Biochemist: Which surface of this NAD(P)H-dependent oxidoreductase from Actinomycetes does our nanobody cover?

The target: MAHISTAHLTEHTEEQAAAAALRGELIDEFVNASAYLYTVPMYNLTMPSVFKAWLDQIVVVGRTVRPAPAAGRPAVLISARGGSYGPEAPYHGFDYVVPTLEAILGRAELLSLDVATVVPELTLAPHTASMAPLLPKHAASMAEAHDRARYLATALTKVAA

The starting nanobody: EVQLQASGGGLVQAGGSLRLSCAASGRTFGIYMMAWFRQAPGKEREFVTAIRLDNGRTSYTDSVKGRFTISRDNAKNTVYLEMNSLKPEDTAVYYCATVKNSLSTGPTEPSYYNYWGQGTQVTVSS

Here is the predicted structure of the unmutated complex.
């Protein structure tokens, strides 16, 4: 039989209480917002580990999902990437940021936000000589991203007001 | 999710005009493009026109250029199709469609669009 000493148990209980308080603050921040803006660049085909750690804190049955008190609130997801993952790109199908986050943020059985996504691509092209033939595609991607972000920012300001 | 309500169809004589409306409701934040497709009896659904919601750019199939005009009222989440100089060949059920966060195909393909209205009948008599 394993015994936990009173001092050891007290130390773990204090750390557990601090962790629960922080988690509660993150959940309250999420629940109390009217609208959301997330900038989540692609690192190694997926989201940064820090963003995933935050998601794991705030996705809680009974608090933020089932029920989802934030359901229907607008959210903008901006996910930049050095390469290209669209239908004509050789790595089409290997974006594990946008489909994953659209599911977690947007599905009715999860956070249930109304998610809009902006995906600037080929951000390495201006700084990479071998990507010079891709500069027109990069410029088009940035132009579309800028137009979409401007449109969504206007829409988001009206909802949040 | 997104609900689309199309209206404005009817019977007109050749050379006449109609104005179709398509109103989007529900989870409309981030809808990206709205389009009209049409389907005549025994034929496949075909692209007619689309408008980009973020920059207002439009595209038209060749057979309707100069006769049809698509426009948008962003405040009402509604698009309109002004149809002039109508021909019997324009007879079809007209469907509006929209897409939210999808880029898997091109905007003239039906598979590009996630949400579809029920359609409105346009009949052009000789």
């Amino acid at each position: 039989m394993a015994h936990i000493s009173t001092a050891h148990l007290t130390e773990h209980t204090e750390e557990q209480a601090a962790a629960a308080a922080l988690r509660g603050e993150l959940i309250d921040e999420f629940v109390n917002a009217s609208a959301y803006l997330y900038t989540v660049p692609m690192y190694n085909l997926t989201m940064p580990s820090v963003f995933k750690a935050w998601l794991d804190q705030i996705v809680v049955v009974g608090r933020t999902v089932r029920p989802a008190p934030a359901a229907g609130r607008p959210a903008v997801l901006i996910s930049a990437r050095g390469g290209s993952y669209g239908p004509e790109a050789p790595y089409h199908g290997f974006d594990y940021v946008v489909p994953t986050l659209e599911a977690i943020l947007g599905r009715a059985e999860l956070l249930s936000l109304d998610v809009a996504t902006v995906v600037p691509e080929l951000t390495l092209a201006p700084h990479t000589a071998s990507m010079a033939p891709l500069l027109p595609k990069h410029a088009a991607s940035m132009a579309e991203a800028h137009d979409r972000a401007r449109y969504l920012a206007t829409a988001l300001t009206k909802v949040a007001a | 999710e997104v609900q689309l309500q199309a209206s404005g169809g009817g019977l007109v004589q050749a050379g006449g005009s109609l104005r179709l409306s398509c109103a989007a409701s529900g989870r409309t934040f981030g809808i990206y493009m709205m389009a009209w497709f049409r389907q005549a009896p025994g034929k496949e659904r075909e692209f007619v026109t689309a408008i980009r919601l973020d920059n207002g750019r439009t595209s038209y199939t060749d057979s309707v250029k100069g006769r049809f005009t698509i426009s948008r009222d962003n405040a009402k989440n509604t698009v309109y199709l002004e149809m002039n100089s109508l021909k019997p060949e324009d007879t079809a059920v007209y469907y509006c469609a929209t897409v939210k966060n999808s880029l898997s195909t091109g905007p003239t393909e039906p598979s590009y669009y996630n949400y579809w209205g029920q359609g409105t009948q346009v009949t052009v008599s000789s």

Structural biologist: It covers an exposed strand around Asp114 and the neighboring helix bearing Glu144, Arg148 and Tyr151. All structures and outcomes here are computed, with a model's interface score standing in for measurement. Numbering is sequential along each chain, with no antibody scheme. The best design so far serves as the template for each candidate.

Biochemist: What about threonine in place of the nanobody's Val99 and serine in place of Asn101, both in CDR3?

Structural biologist: Val99 has no lasting contact, while Asn101 touches the target's Glu102 and hydrogen-bonds to Arg148 and the backbone of Val115 and Thr117. Predicted binding is about unchanged, and the template stays. Neither new residue holds a contact, so the asparagine's bonds seem dispensable.

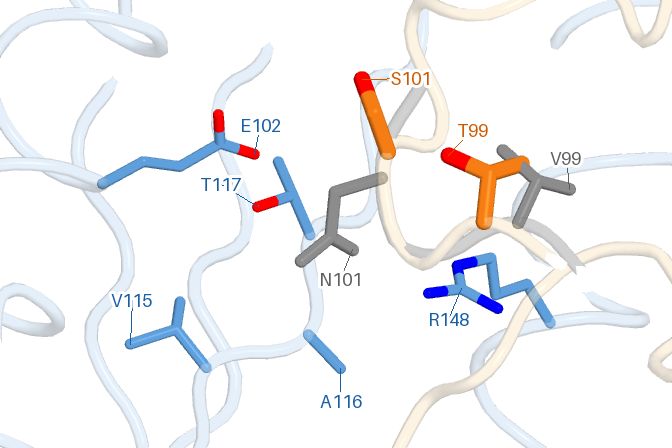
Thr99 and Ser101 near the target's Glu102, Thr117 and Arg148, with old side chains gray, new ones orange and target residues blue. Throughout, dashed lines are the polar contacts of just the one model drawn; a bond that most other predictions lack is treated as absent in the text.

Biochemist: And tyrosine in place of Thr105, with arginine in place of Gly106?

Structural biologist: Neither original engages the target steadily. The candidate comes out ahead in the prediction and becomes the template. Arg106 forms a salt bridge with the target's Glu88, while Tyr105 finds no regular partner. The charge pairing may help, but the swaps are not separated.

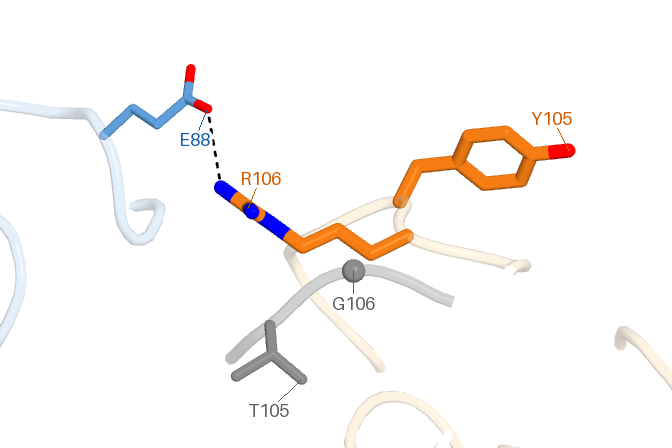
Tyr105 and Arg106 with the target's Glu88.

Biochemist: Tyrosine in place of Leu103?

Structural biologist: That CDR3 leucine now rests against the target's Val119. The candidate is level by the score, so leucine stays. The ring meets the same valine, apparently adding little in this pose.

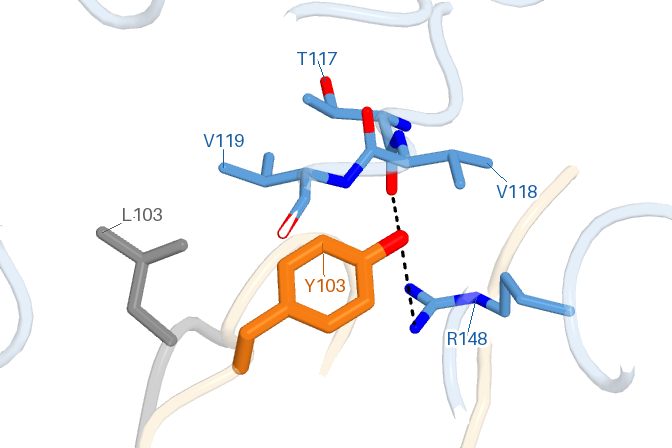
Tyrosine at 103 near the target's Val119 and Thr117.

Biochemist: Proline in place of Phe29, and leucine in place of Lys100?

Structural biologist: Phe29, in CDR1, fills a hydrophobic patch including the target's Pro74, Val76, Leu152 and Leu156. Its backbone bonds to Asp114, which also pairs with Lys100. Predicted binding is far weaker. The model cannot place this candidate reliably; losing the ring, the charge or both could be responsible.

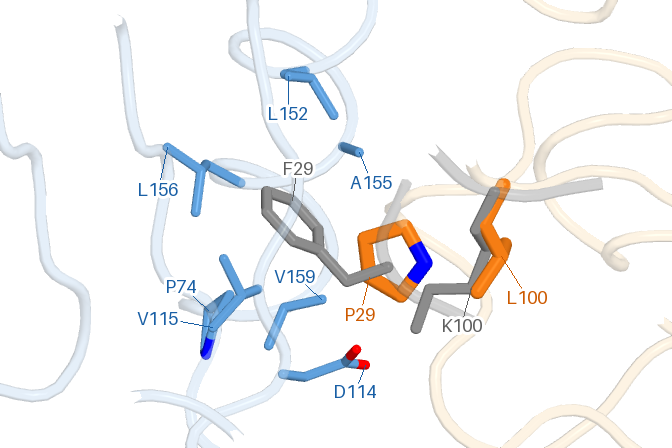
Pro29 and Leu100, laid onto the earlier pose, near the target's Pro74, Asp114 and Leu152.

Biochemist: Arginine in place of Asn101, with glycine back in place of Arg106?

Structural biologist: Asn101 bonds to the target's Val115, Thr117 and Arg148, and Arg106 pairs with Glu88. Predicted affinity is higher, and both swaps carry forward. The pose shifts: Arg101 lies against Val98 and Thr117 and forms a salt bridge with Glu102, while the binder's Lys100 gains bonds to the strand's backbone. These gains plausibly outweigh the lost Glu88 pairing.

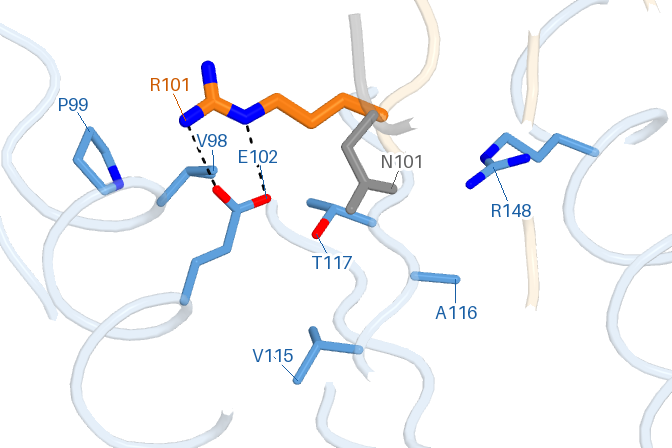
Arginine at 101 near the target's Val98, Glu102 and Thr117.

Biochemist: Leucine in place of Tyr32, and tryptophan in place of Tyr105?

Structural biologist: In this pose, CDR1's Tyr32 bonds to the target's Glu144 and leans on Arg148, while Tyr105 meets Gly86 and Pro87. The pair is expected to hurt. Trp105 adds contact with Tyr85, but Leu32 keeps only Arg148, so the missing hydrogen bond is one possible cost.

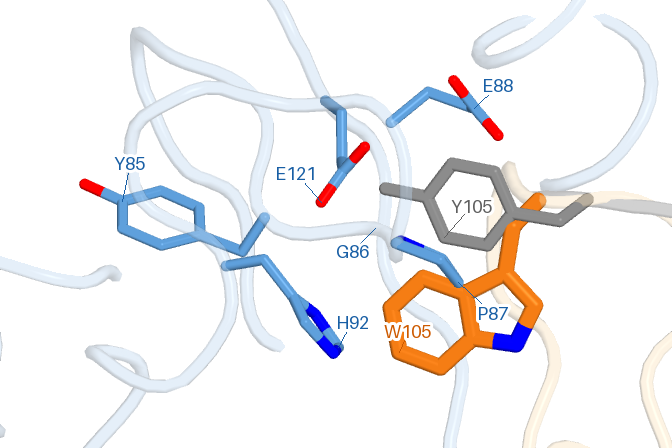
Tryptophan at 105 near the target's Tyr85, Gly86 and Pro87.

Biochemist: Asparagine in place of Gly30?

Structural biologist: This CDR1 glycine bonds through its backbone to the target's Arg148. The candidate is far inferior by the score. Asn30 bonds to Asp114 and Val115, but the binder's Thr28 and Lys100 lose their own bonds to those residues. The side chain seems to compete with its neighbors.

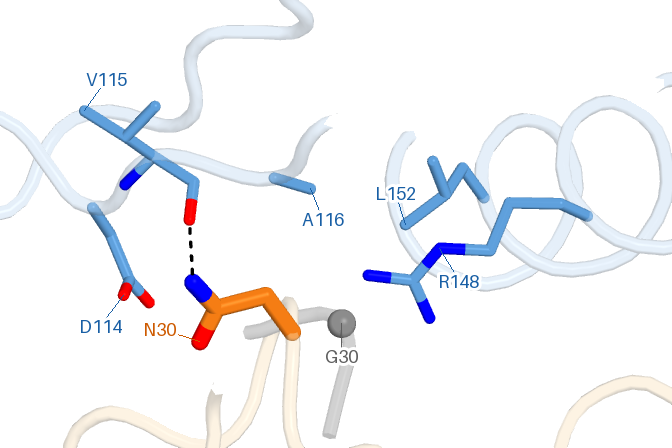
Asparagine at 30 near the target's Asp114, Val115 and Arg148.

Biochemist: Tyrosine in place of Asp54, and leucine in place of Ser102?

Structural biologist: Asp54, in CDR2, touches the target's Tyr151 and sits near the like-charged Glu144. Ser102 bonds to the backbone of Thr117 and Val119. This candidate comes out behind in the prediction. Tyr54 bonds to Glu144 and spreads along the helix, but Leu102 trades both strand bonds for contact with Arg148, which may cancel any benefit.

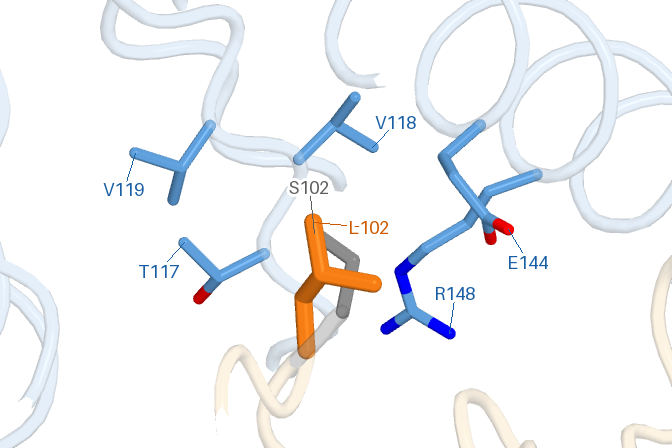
Leucine at 102 near the target's Thr117, Val119 and Arg148.

Biochemist: Tyrosine in place of Phe29, with serine in place of Arg101?

Structural biologist: Phe29 occupies the hydrophobic patch, and Arg101 pairs with the target's Glu102. Predicted affinity is lower. Tyr29 keeps the patch and adds a bond to Leu152's backbone, whereas Ser101 reduces the salt bridge to a hydrogen bond and leaves Val98. I suspect the serine, though burying a hydroxyl could also cost something.

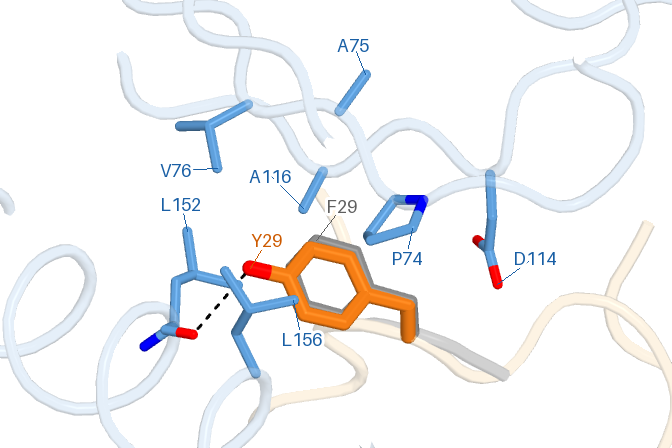
Tyrosine at 29 near the target's Pro74, Val76, Leu152 and Leu156.

Biochemist: What does tyrosine in place of Leu103 do on the current template?

Structural biologist: Here the leucine has no stable partner. The swap is expected to help and joins the template. Tyr103 nestles among the target's Tyr85, Gly86 and Val119 and hydrogen-bonds to Asp95, while the binder's Ser104 gains bonds to Glu121 and Lys137. The earlier shift in pose probably brought this site within reach, so a neutral swap can merit another look.

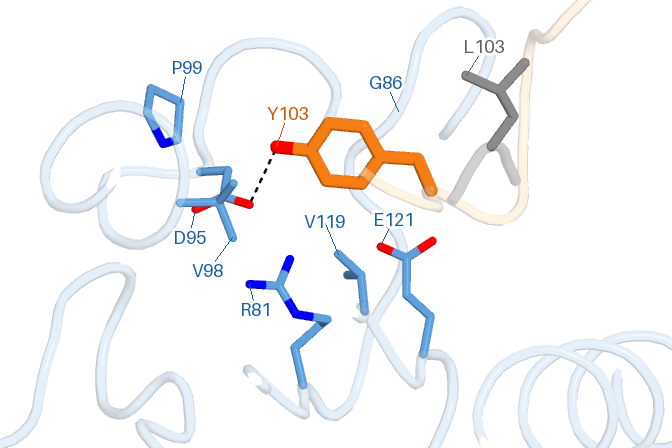
Tyrosine at 103 near the target's Gly86, Asp95 and Val119.

Biochemist: Tyrosine in place of Gly30?

Structural biologist: The glycine still has its backbone bond to the target's Arg148. Predicted binding is much weaker. The ring presses against Ala116, Arg148, Tyr151 and Leu152, but that bond disappears and the binder's Phe29 loses Val76. As with asparagine, there seems too little room for a side chain.

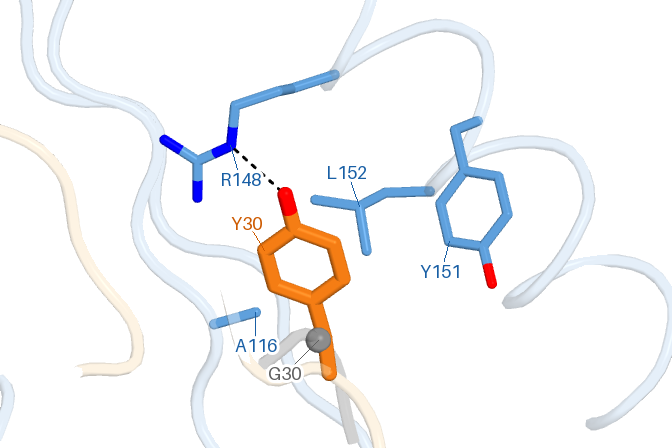
Tyrosine at 30 near the target's Ala116, Arg148, Tyr151 and Leu152.

Biochemist: Phenylalanine in place of Tyr103, and proline in place of Ser111?

Structural biologist: Tyr103 bonds to the target's Asp95, while Ser111, also in CDR3, only grazes Pro87 and His92. The prediction puts this candidate far behind. Phe103 leaves the site and merely brushes Glu144, and Pro111 holds no contact. The hydroxyl may anchor the ring, although proline could also distort the loop.

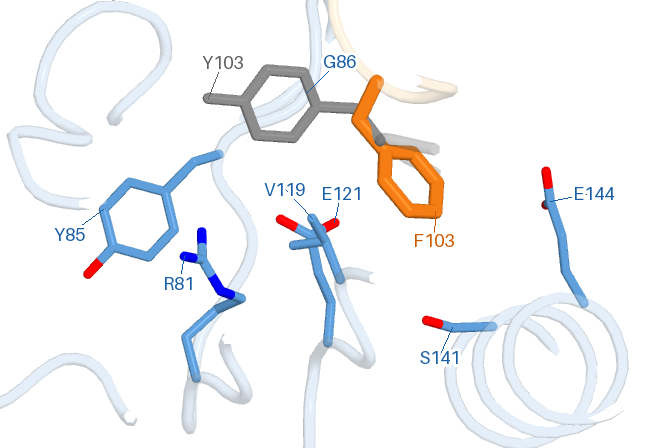
Phenylalanine at 103 near the target's Tyr85, Val119 and Glu144.

Biochemist: Isoleucine in place of Ser102, on its own?

Structural biologist: The serine bonds along the target's strand at Thr117 and Val119. The swap is expected to hurt badly. Ile102 still pairs with the strand's backbone and reaches Glu144 and Arg148, but the binder's Tyr103 and Ser104 lose contacts. Its branched bulk probably nudges the loop out of position.

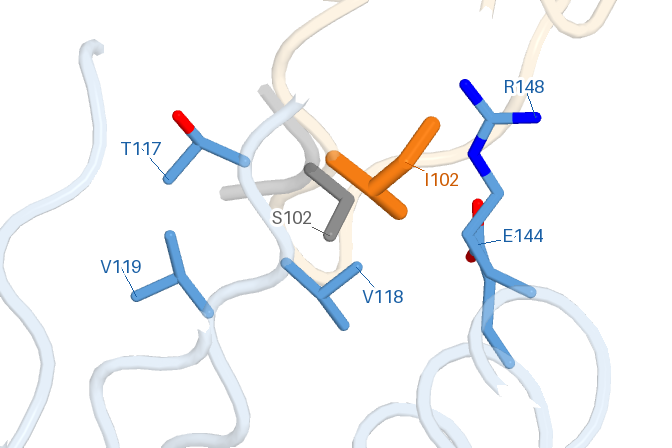
Isoleucine at 102 near the target's Thr117, Val119, Glu144 and Arg148.

Biochemist: Threonine in place of Gly30, and valine in place of Lys100?

Structural biologist: Both bond through their backbones to the target's Arg148, and Lys100 also holds Asp114, Val115 and Thr117. Predicted affinity is far lower. Val100 retains only the Arg148 bond. Thr30 pushes against the strand, and the binder's Thr28 and Phe29 lose their bonds to Asp114. Crowding and the missing lysine could both contribute.

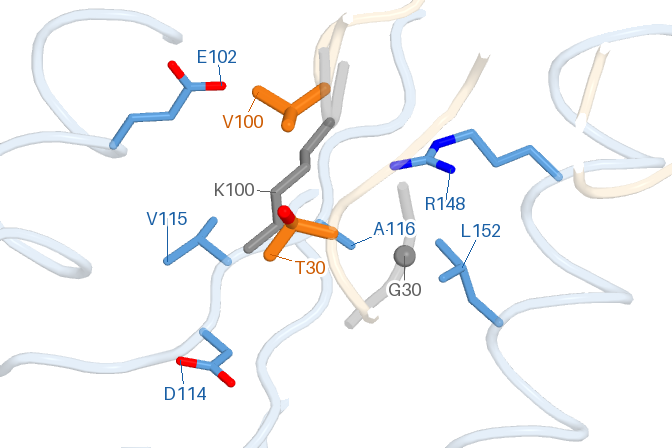
Thr30 and Val100 near the target's Asp114, Val115 and Arg148.

Biochemist: Phenylalanine in place of Tyr32, and leucine in place of Gly106?

Structural biologist: Tyr32 now touches just the target's Arg148, and Gly106 makes a backbone bond with Pro87. By the score, the candidate is markedly inferior. Phe32 keeps Arg148 and adds Tyr151, but Leu106 loses Pro87 and other CDR3 contacts slip. The loop may need glycine's flexibility in this pose, though neither swap is isolated.

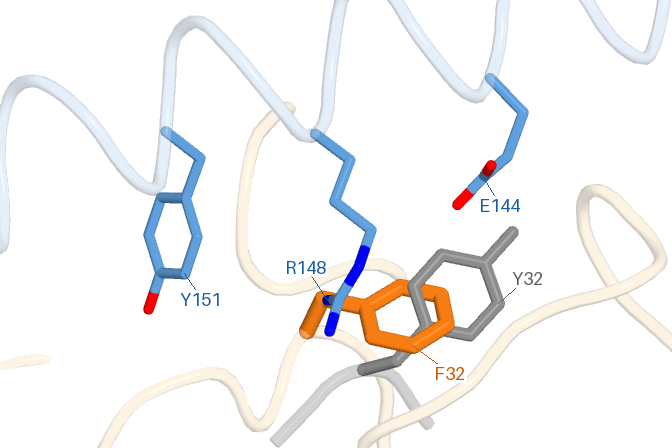
Phenylalanine at 32 near the target's Glu144, Arg148 and Tyr151.

Biochemist: Leucine in place of Ser102, with arginine in place of Tyr105?

Structural biologist: Ser102 holds the strand, and Tyr105 now lies against the target's Ser84, Ala89 and Lys137. Predicted binding falls sharply. Leu102 behaves much like isoleucine, and the binder's Ser104 loses its bonds to Glu121. Arg105 bonds to Ser84 but brings positive charge near Lys137, so repulsion may compound the crowding.

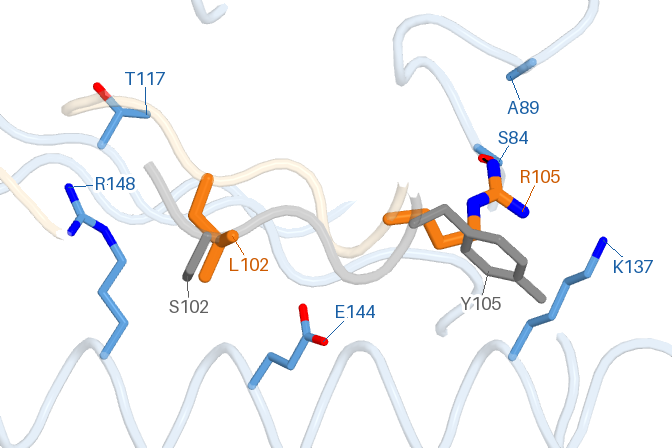
Leu102 and Arg105 near the target's Ser84, Thr117 and Lys137, with the old binder laid onto the new pose.

Biochemist: Valine in place of Tyr32, and alanine in place of Ser102?

Structural biologist: The tyrosine leans on the target's Arg148, and the serine bonds to Thr117 and Val119. The candidate is inferior by the score. Val32 touches Tyr151 instead, and Ala102 only skims the strand. Small size alone may not suffice at 102, although the valine could share the blame.

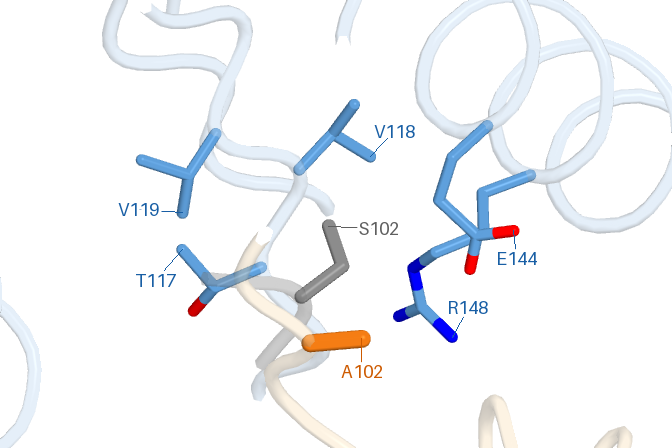
Alanine at 102 near the target's Thr117, Val119 and Arg148.

Biochemist: Which design is best overall?

Structural biologist: The template carrying Arg101, Tyr103 and Tyr105. Its predicted binding is far stronger than the starting design's, and its interface is modelled with confidence.

Its sequence: EVQLQASGGGLVQAGGSLRLSCAASGRTFGIYMMAWFRQAPGKEREFVTAIRLDNGRTSYTDSVKGRFTISRDNAKNTVYLEMNSLKPEDTAVYYCATVKRSYSYGPTEPSYYNYWGQGTQVTVSS

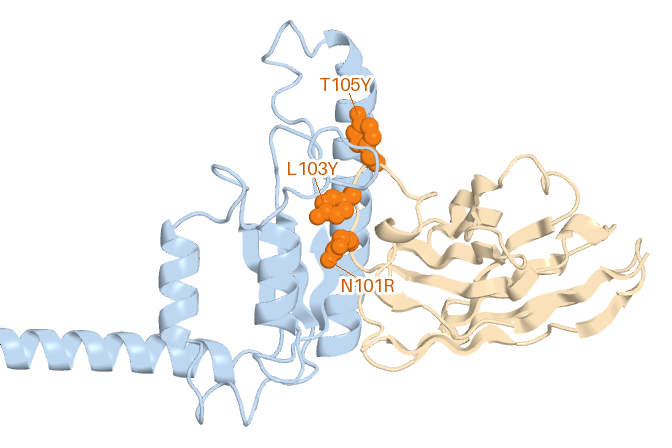
The final complex, with the target pale blue, the binder pale orange and side chains that differ from the start as orange spheres.

Biochemist: So what does this target want from a binder?

Structural biologist: The predictions favor CDR1 and CDR3 lying close along the target's strand. In CDR1, that means phenylalanine at 29 for the hydrophobic patch, glycine at 30, and probably tyrosine at 32 against Arg148. In CDR3, they favor positive side chains at 100 and 101, facing the target's Asp114 and Glu102, then serine at 102 and tyrosine at 103 reaching Asp95. The binder's Ser104, Tyr105 and Gly106 extend the contact to the target's Glu121, Lys137 and Pro87.

They argue most clearly against a side chain at 30 or hydrophobic bulk at 102. Paired swaps also caution against removing Lys100 or Tyr103's hydroxyl, or placing positive charge near the target's Lys137. Extra contacts appear to be worth little when they dislodge a neighbor's.